Mutating a nanobody against the flagellar assembly factor FliW

A phenylalanine at the end of an isoleucine-proline-glycine-phenylalanine loop segment was the most distinctive residue of the site considered here on FliW, a flagellar assembly factor from Syntrophobacteraceae. The site also included hydrophobic side chains on strands and a mixture of acidic, basic and neutral polar residues.

The target sequence, which may be one domain of the protein, was: MQIQTSRFGLLNLEETTFICFPWGIPGFENLKRYVLLQHRDGPFQWLQAVDDPDVAFVVCPPEVVGVLYRIGSDQGKPIRVEKAEDLAVFVLVSFDRAGKNIRAHLRSPLLVNAATREGYQWILDAEDLPKVTVPAPQKEPGKTSTP

The starting nanobody (VHH) was: EVQLVESGGGLVQAGDSLRLSCTASGRTDDNYIMAWFRQAPGKEREFVSVIDLLDGGTDYADSVRGRFSISADSAKNTVYLQMNSLKPEDTAVYYCAVGRSWLWNYGYRPSAYHHWGQGTQVTVSS

Co-folded model of the target and the binder:
Amino acid sequence: MQIQTSRFGLLNLEETTFICFPWGIPGFENLKRYVLLQHRDGPFQWLQAVDDPDVAFVVCPPEVVGVLYRIGSDQGKPIRVEKAEDLAVFVLVSFDRAGKNIRAHLRSPLLVNAATREGYQWILDAEDLPKVTVPAPQKEPGKTSTP
Amino acid sequence: EVQLVESGGGLVQAGDSLRLSCTASGRTDDNYIMAWFRQAPGKEREFVSVIDLLDGGTDYADSVRGRFSISADSAKNTVYLQMNSLKPEDTAVYYCAVGRSWLWNYGYRPSAYHHWGQGTQVTVSS
Repeated sequence: MQIQTSRFGLLNLEETTFICFPWGIPGFENLKRYVLLQHRDGPFQWLQAVDDPDVAFVVCPPEVVGVLYRIGSDQGKPIRVEKAEDLAVFVLVSFDRAGKNIRAHLRSPLLVNAATREGYQWILDAEDLPKVTVPAPQKEPGKTSTP
Repeated sequence: EVQLVESGGGLVQAGDSLRLSCTASGRTDDNYIMAWFRQAPGKEREFVSVIDLLDGGTDYADSVRGRFSISADSAKNTVYLQMNSLKPEDTAVYYCAVGRSWLWNYGYRPSAYHHWGQGTQVTVSS
């Protein structure tokens, strides 16, 4: 399938690589289909909307930003998680205008079932906040999204 | 629940300045962006400016860049829009809006914002 992107141009991707967000991502509820695109060799990836060339989120695994989420079985039910190893967690990150600082959005991880290829954004309340294993990055020299 | 109250609108002459305020309450952290939008009669709501409450980063629509300045006072939970060198085409209802910080790169889109103020009228006469 051909996918138009503003950052990568026209891509040919198999629909089997798409991740369905049945409820979208808050702010973009109409966009249901996403694909993970590698950003160089670093730990960051682009979660590119299939149906809007201009919409993509930068994501990374929680360990990249030094946190661990406590995820009960109830959190996997909306995306039909049956095995713990099928559950992937991504942290959304954003960059300031100069691209010098990153911000990890720790209260709003994405949960993805690798087996069903379904995901949703979990908005945490206070009792579900992640444990910090190292300080969260603020002005880390490892910024990677300079096109 | 975040609640937004705008103030500072009014009638001014071209070339004048005006400062809008938006007081936000109910925030539990600094993981928000706040923006100003405006809507002139018969037009769609358009982006004016956005600020990231964590690091103070700002952006502006091209039509107001250099004339308008957005800022925040975290002690007062208030965001300001300083509007200088006002023109008749700046006449509109100005809305304050709040969205989540991960939507920063889409801050020009109304869909990025989940709470909106009631709006304050700014009228610039020639």

All structures and outcomes were computed, with rankings based on the predicted quality of the interface, and none was checked by experiment. Residues are numbered sequentially along each chain rather than by an antibody scheme. Each variant was made from the best design so far and compared with it. At first that was the starting nanobody, which could not be placed on FliW with confidence.

The first variant carried D30→N in CDR1, and the mutation was predicted to be neutral. It replaced a carboxylate with an uncharged amide of similar size. The aspartate had no reliable contacts to compare, and the asparagine formed no consistent contact with the target. The starting design was retained.

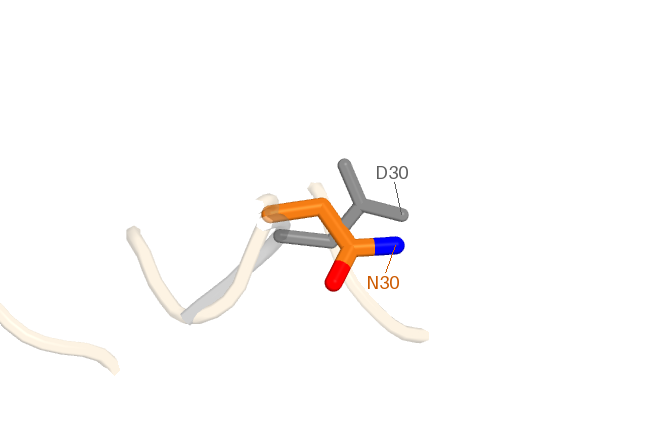
D30→N is shown with the old binder laid onto the new pose, the old side chain gray and the new one orange; target residues are blue in the close-ups, though none is near enough to be drawn here. The close-ups each come from a single predicted structure, whose polar contacts are dashed; only those that persist from model to model count as bonds in the text.

With S111→T in CDR3, the design again ranked about the same. Threonine keeps serine's hydroxyl and adds a methyl group, and here it made a hydrogen bond to the backbone of target G27. Whether serine had done likewise was unknown. A plausible hydrogen bond was no guarantee of a better rank, and the mutation was not kept.

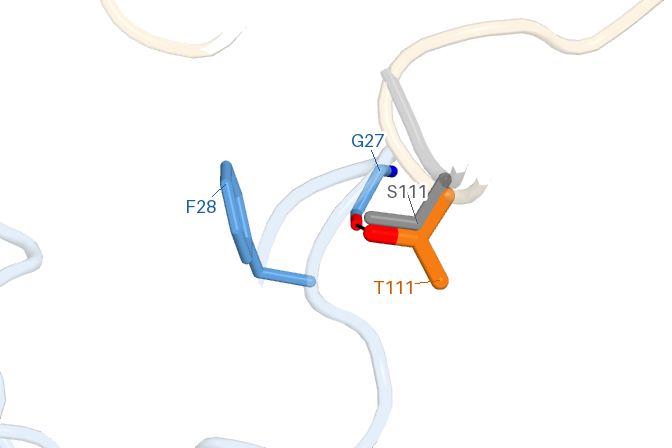
S111→T is shown with target residues G27 and F28.

The CDR3 mutation R109→Q ranked lower. Glutamine is still polar, but it is shorter than arginine and lacks the positive charge. Neither design had a dependable placement on the target, so no particular contact could account for the decline.

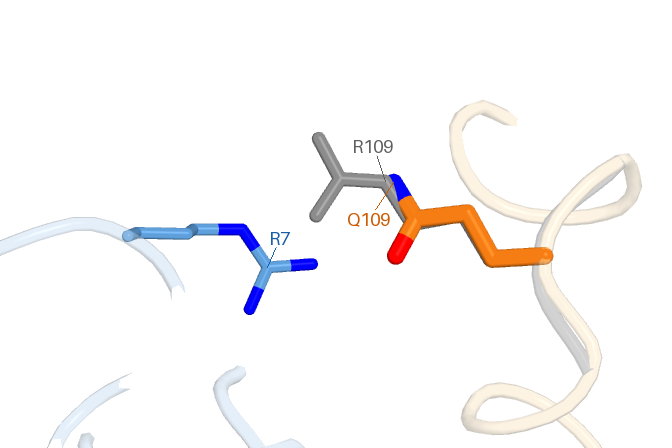
R109→Q is shown with target R7, the old binder laid onto the new pose.

R109→F, at the same position, was also disfavored by the calculation. It exchanged the flat, charged end of arginine for a flat, nonpolar ring. The binding mode remained uncertain, but the result suggested that bulk alone could not stand in for arginine.

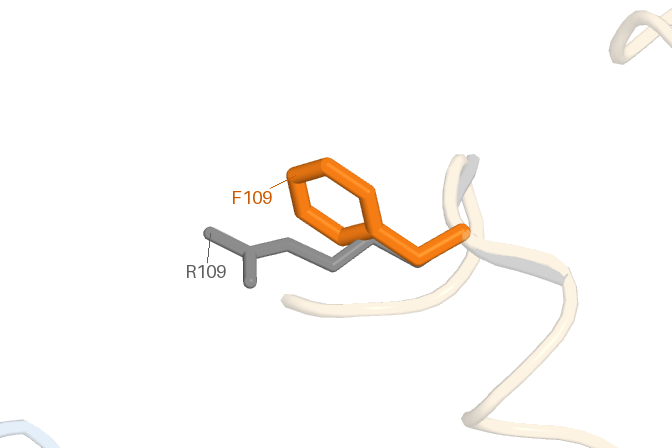
R109→F is shown with the old binder laid onto the new pose and no target residue near enough to draw.

With R109→V, the modelled interface deteriorated as well, and the nanobody's position was still unresolved. An amide, an aromatic ring and a small branched side chain had all fared worse than arginine. The simplest inference was that the position benefited from positive charge, long reach or both. The binder kept R109.

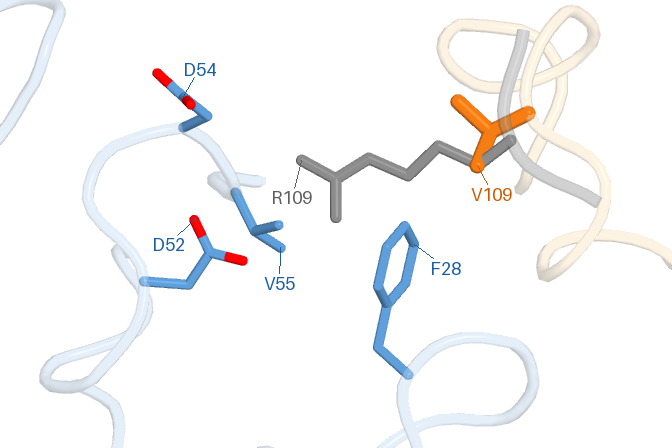
R109→V is shown with target residues F28, D52, D54 and V55.

The next variant combined L54→V in CDR2 with L103→F in CDR3, and the pair was predicted to be deleterious. Both positions stayed hydrophobic, one becoming smaller and the other larger and aromatic. There were no trustworthy contacts to explain the result, and the effect could not be assigned to either mutation. Both were dropped.

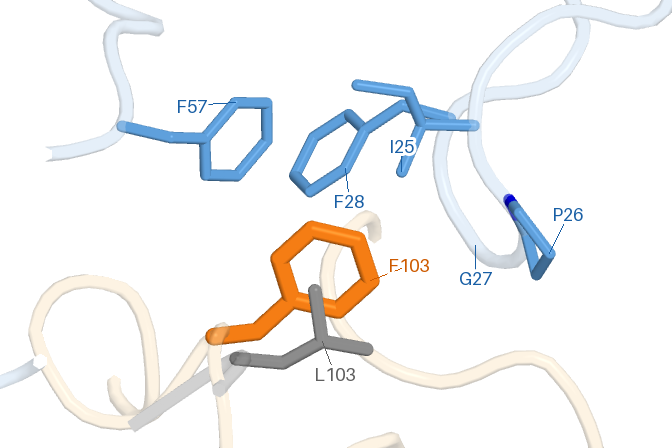
L103→F is shown with target residues I25, P26, G27, F28 and F57.

L103→D, made alone, ranked lower than the starting design. Aspartate resembles leucine in its branching but carries a charge that is costly to remove from water. The position may therefore have needed a nonpolar side chain, although the complex was too uncertain to show this directly.

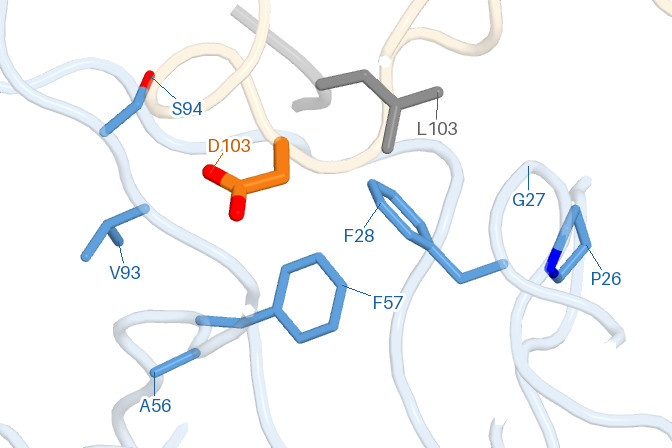
L103→D is shown with target residues including P26, G27, F28, A56 and F57.

The calculation also disfavored Y106→D in CDR3. This mutation removed a large aromatic ring and introduced a negative charge in one step. With no settled binding mode before or after, those two effects could not be separated.

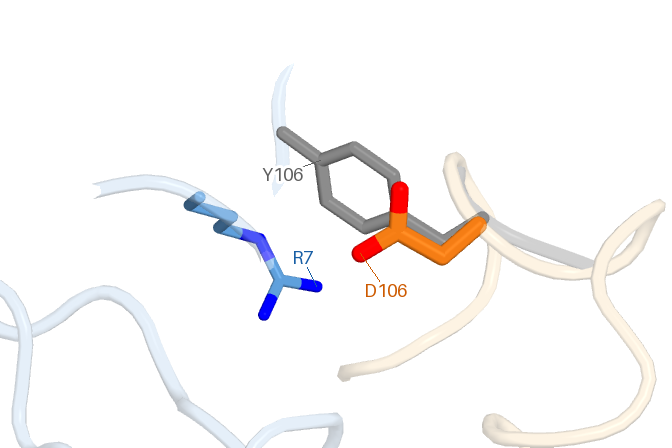
Y106→D is shown with target R7, the old binder laid onto the new pose.

When D30→P in CDR1 was paired with Y106→R in CDR3, the modelled interface deteriorated. Proline restricts the backbone, while arginine replaces a rigid ring with a flexible, charged chain. Both variants with a charge at binder position 106 had now ranked lower, hinting that the ring mattered. However, the proline could have contributed, and the contacts were too uncertain to decide.

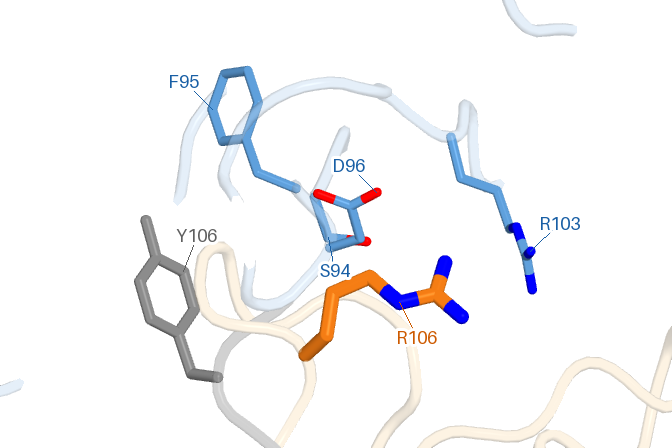
Y106→R is shown with target residues S94, F95, D96 and R103, the old binder laid onto the new pose.

The charge reversal D55→K in CDR2 was predicted to be deleterious. A lysine might have been unwelcome near the arginines of the target site, but that was conjecture, since neither design could be positioned reliably. The aspartate stayed.

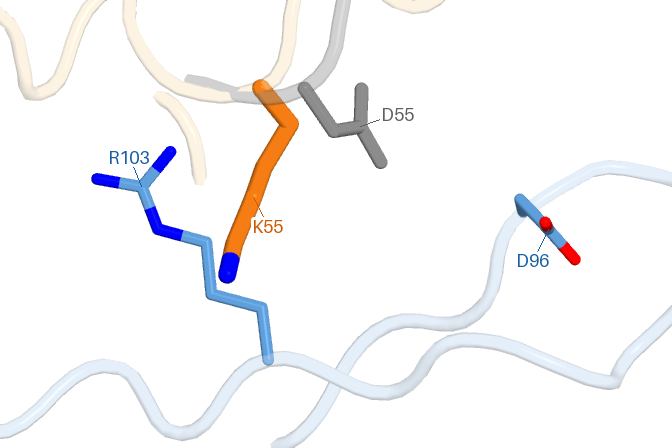
D55→K is shown with target residues D96 and R103.

T58→R, also in CDR2, left the ranking essentially unchanged. The placement remained doubtful, and no contact could be credited to either side chain. Added positive charge was evidently not penalized everywhere in this loop, but it brought no advantage here and was not carried forward.

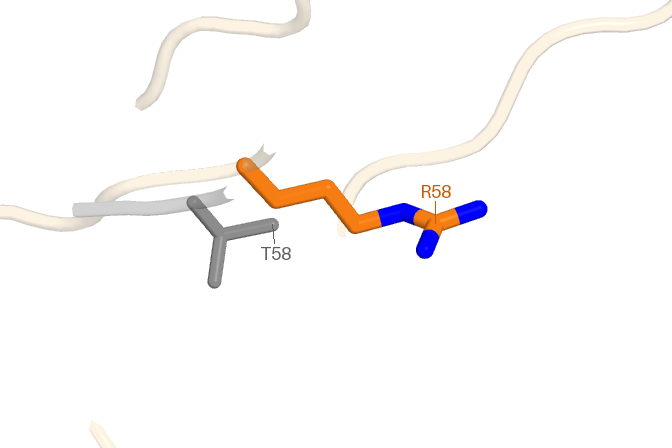
T58→R is shown with no target residue close enough to be drawn.

Y106→F in CDR3 was predicted to be neutral. Phenylalanine preserves the ring of tyrosine and loses only its hydroxyl. Although the binding mode was still unclear, comparison with the aspartate and arginine variants suggested that the ring was the more important part. The starting sequence remained the best design so far.

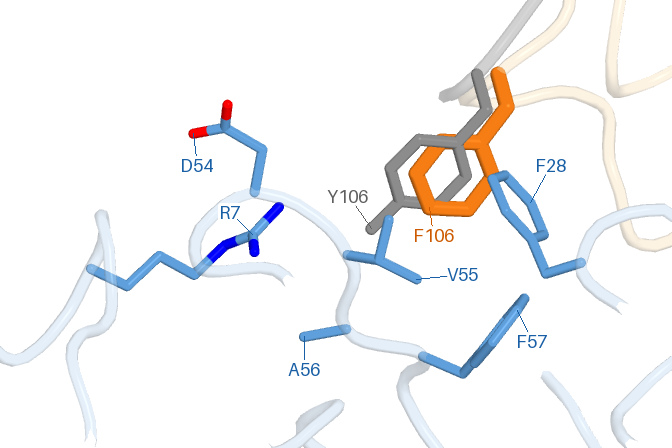
Y106→F is shown with target residues R7, F28, D54, V55, A56 and F57.

With R100→Y in CDR3, the modelled interface improved. The arginine had no dependable contacts, whereas the tyrosine rested against target I123 in a complex that could now be interpreted. An aromatic ring offers a broad nonpolar face to an isoleucine. Removing a positive charge near target R107 may also have helped, and this one substitution could not distinguish the two explanations. The variant became the best design so far.

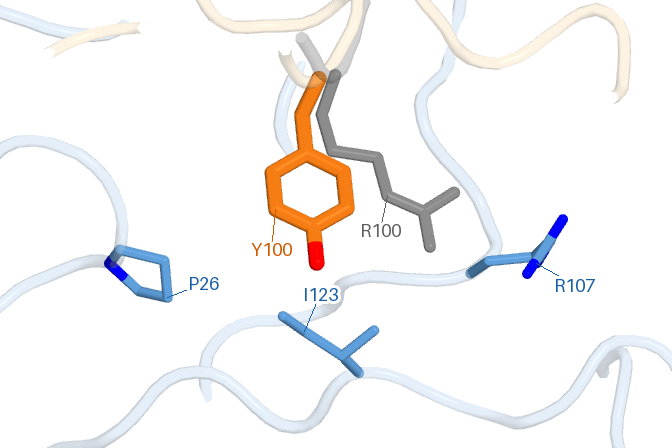
R100→Y is shown with target residues P26, R107 and I123.

On that background, W102→H in CDR3 ranked about the same. The tryptophan had lain against target P26, F57, L92, H105, S108 and Q121. The smaller histidine kept the packing with L92, H105 and Q121, hydrogen-bonded to S108 and Q121, and made a further hydrogen bond from its backbone to H105. It no longer packed against P26 or F57.

Elsewhere, binder D29 and N31 came into contact with target R107, while binder Y106 lost a hydrogen bond to the backbone of target D54. The gains and losses appeared to cancel, so the best design so far kept its tryptophan.

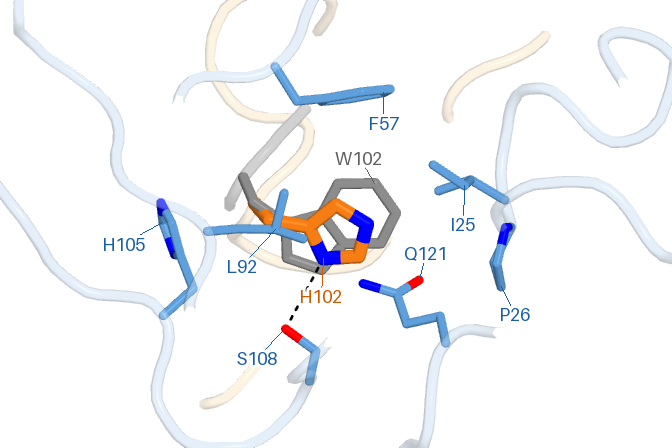
W102→H is shown with target residues I25, P26, F57, L92, H105, S108 and Q121.

W102→D ranked far lower. In place of the extensive packing around tryptophan, the calculation no longer found a reliable arrangement for the complex. Aspartate was probably too small to fill the space, and it would have brought a charge close to the nonpolar target residues F57 and L92. The tolerance of histidine suggested that polarity was acceptable here when it came on a ring. The mutation was discarded.

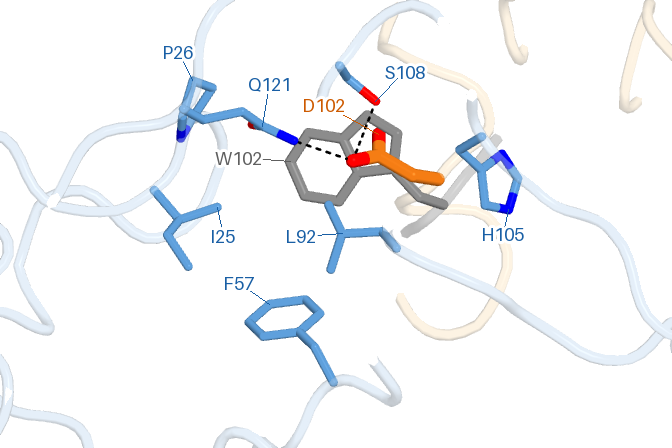
W102→D is shown with target residues I25, P26, F57, L92, H105, S108 and Q121.

A112→V in CDR3 was favored by the calculation. Alanine had only grazed target G27, whereas valine reached the ring of target F28. Its extra methyl groups plausibly closed a gap against this nonpolar loop without burying any polar atoms. The variant, carrying both Y100 and V112, became the best design so far.

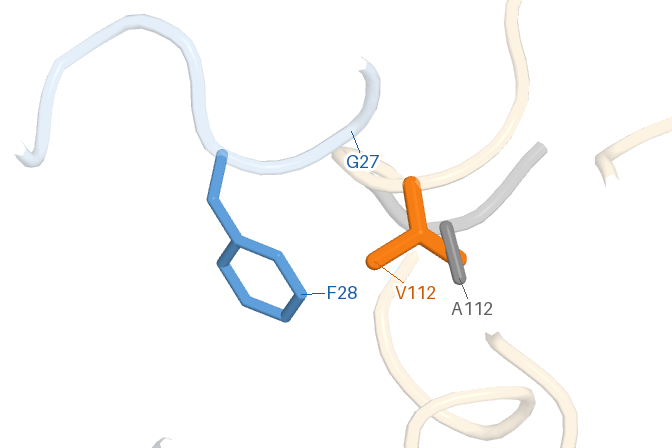
A112→V is shown with target residues G27 and F28.

The next variant combined L54→N in CDR2 with W102→Y in CDR3, and it ranked far higher. Binder position 54 lay against target R103 both before and after. In the parent model, W102 had contacted target L92, H105, S108, Q121 and I123. Tyrosine kept all of these except I123, added I25 and F57, and formed hydrogen bonds to target Q121 and the backbone of target P26. Beyond the mutated positions, binder N31 gained a hydrogen bond to target S108 and binder L103 settled against target G27, while binder D52 lost its salt bridge with target R103.

Tyrosine seemed to unite the nonpolar reach of tryptophan with the kind of hydrogen bonding seen for histidine, a reading also consistent with the poor showing of aspartate. Still, neither mutation was tested alone, so the large gain belonged to the pair. Both were kept.

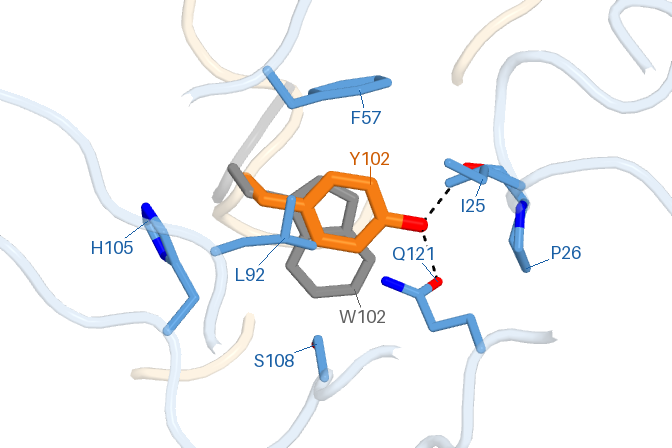
W102→Y is shown with target residues I25, P26, F57, L92, H105, S108 and Q121.

That variant was the best design overall. It carried L54→N, R100→Y, W102→Y and A112→V, ranked far higher than the starting nanobody, and had a confidently predicted interface.

Its sequence was: EVQLVESGGGLVQAGDSLRLSCTASGRTDDNYIMAWFRQAPGKEREFVSVIDLNDGGTDYADSVRGRFSISADSAKNTVYLQMNSLKPEDTAVYYCAVGYSYLWNYGYRPSVYHHWGQGTQVTVSS

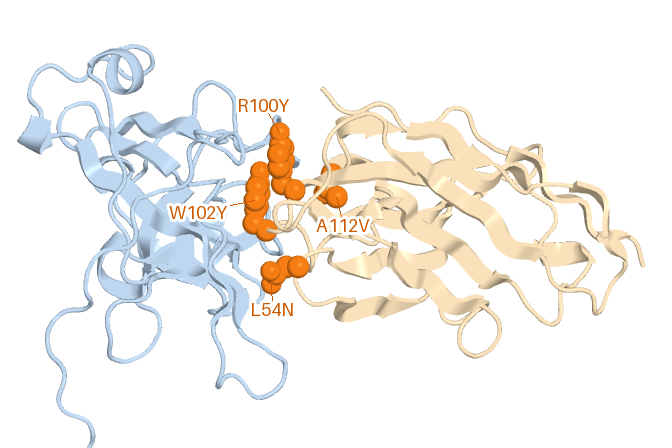
The whole final complex is shown with the target pale blue, the binder pale orange and the side chains that differ from the start as orange spheres.

Taken together, the predictions favored a binder whose CDR3 covered the nonpolar parts of the site with aromatic and aliphatic side chains. Binder position 102 was central and was suited by a ring able to pack against target I25, F57, L92 and H105 while hydrogen-bonding to Q121 and the P26 backbone. Tyrosine filled that role in the top design, accompanied by binder N54 against target R103. The calculation also favored tyrosine at position 100, against target P26 and I123, and valine at position 112, which joined binder L103 on target G27 and F28.

Among the unchanged binder residues, the predictions favored an aromatic ring at position 106 and arginine at 109. In the final model, Y106 lay against target F28 and V55 and hydrogen-bonded to the backbone of target D54 and A56. R109 formed a salt bridge with target D52, a likely reason, in hindsight, that its replacements ranked lower. Further polar contacts completed the interface, although their individual value was not established. Binder D29 formed a salt bridge with target R107, and binder N31, S101 and the D30 backbone hydrogen-bonded to target S108, H105 and R103, respectively.

The changes to avoid, according to the calculation, were aspartate at binder positions 103, 106 and especially 102, loss of the arginine at 109, and lysine at 55. The pairs L54→V with L103→F and D30→P with Y106→R were also disfavored. Overall, the predictions favored uncharged, well-fitting side chains over the target's I25 to F28 loop and the neighboring strands, with charged residues placed where FliW offered an opposite charge.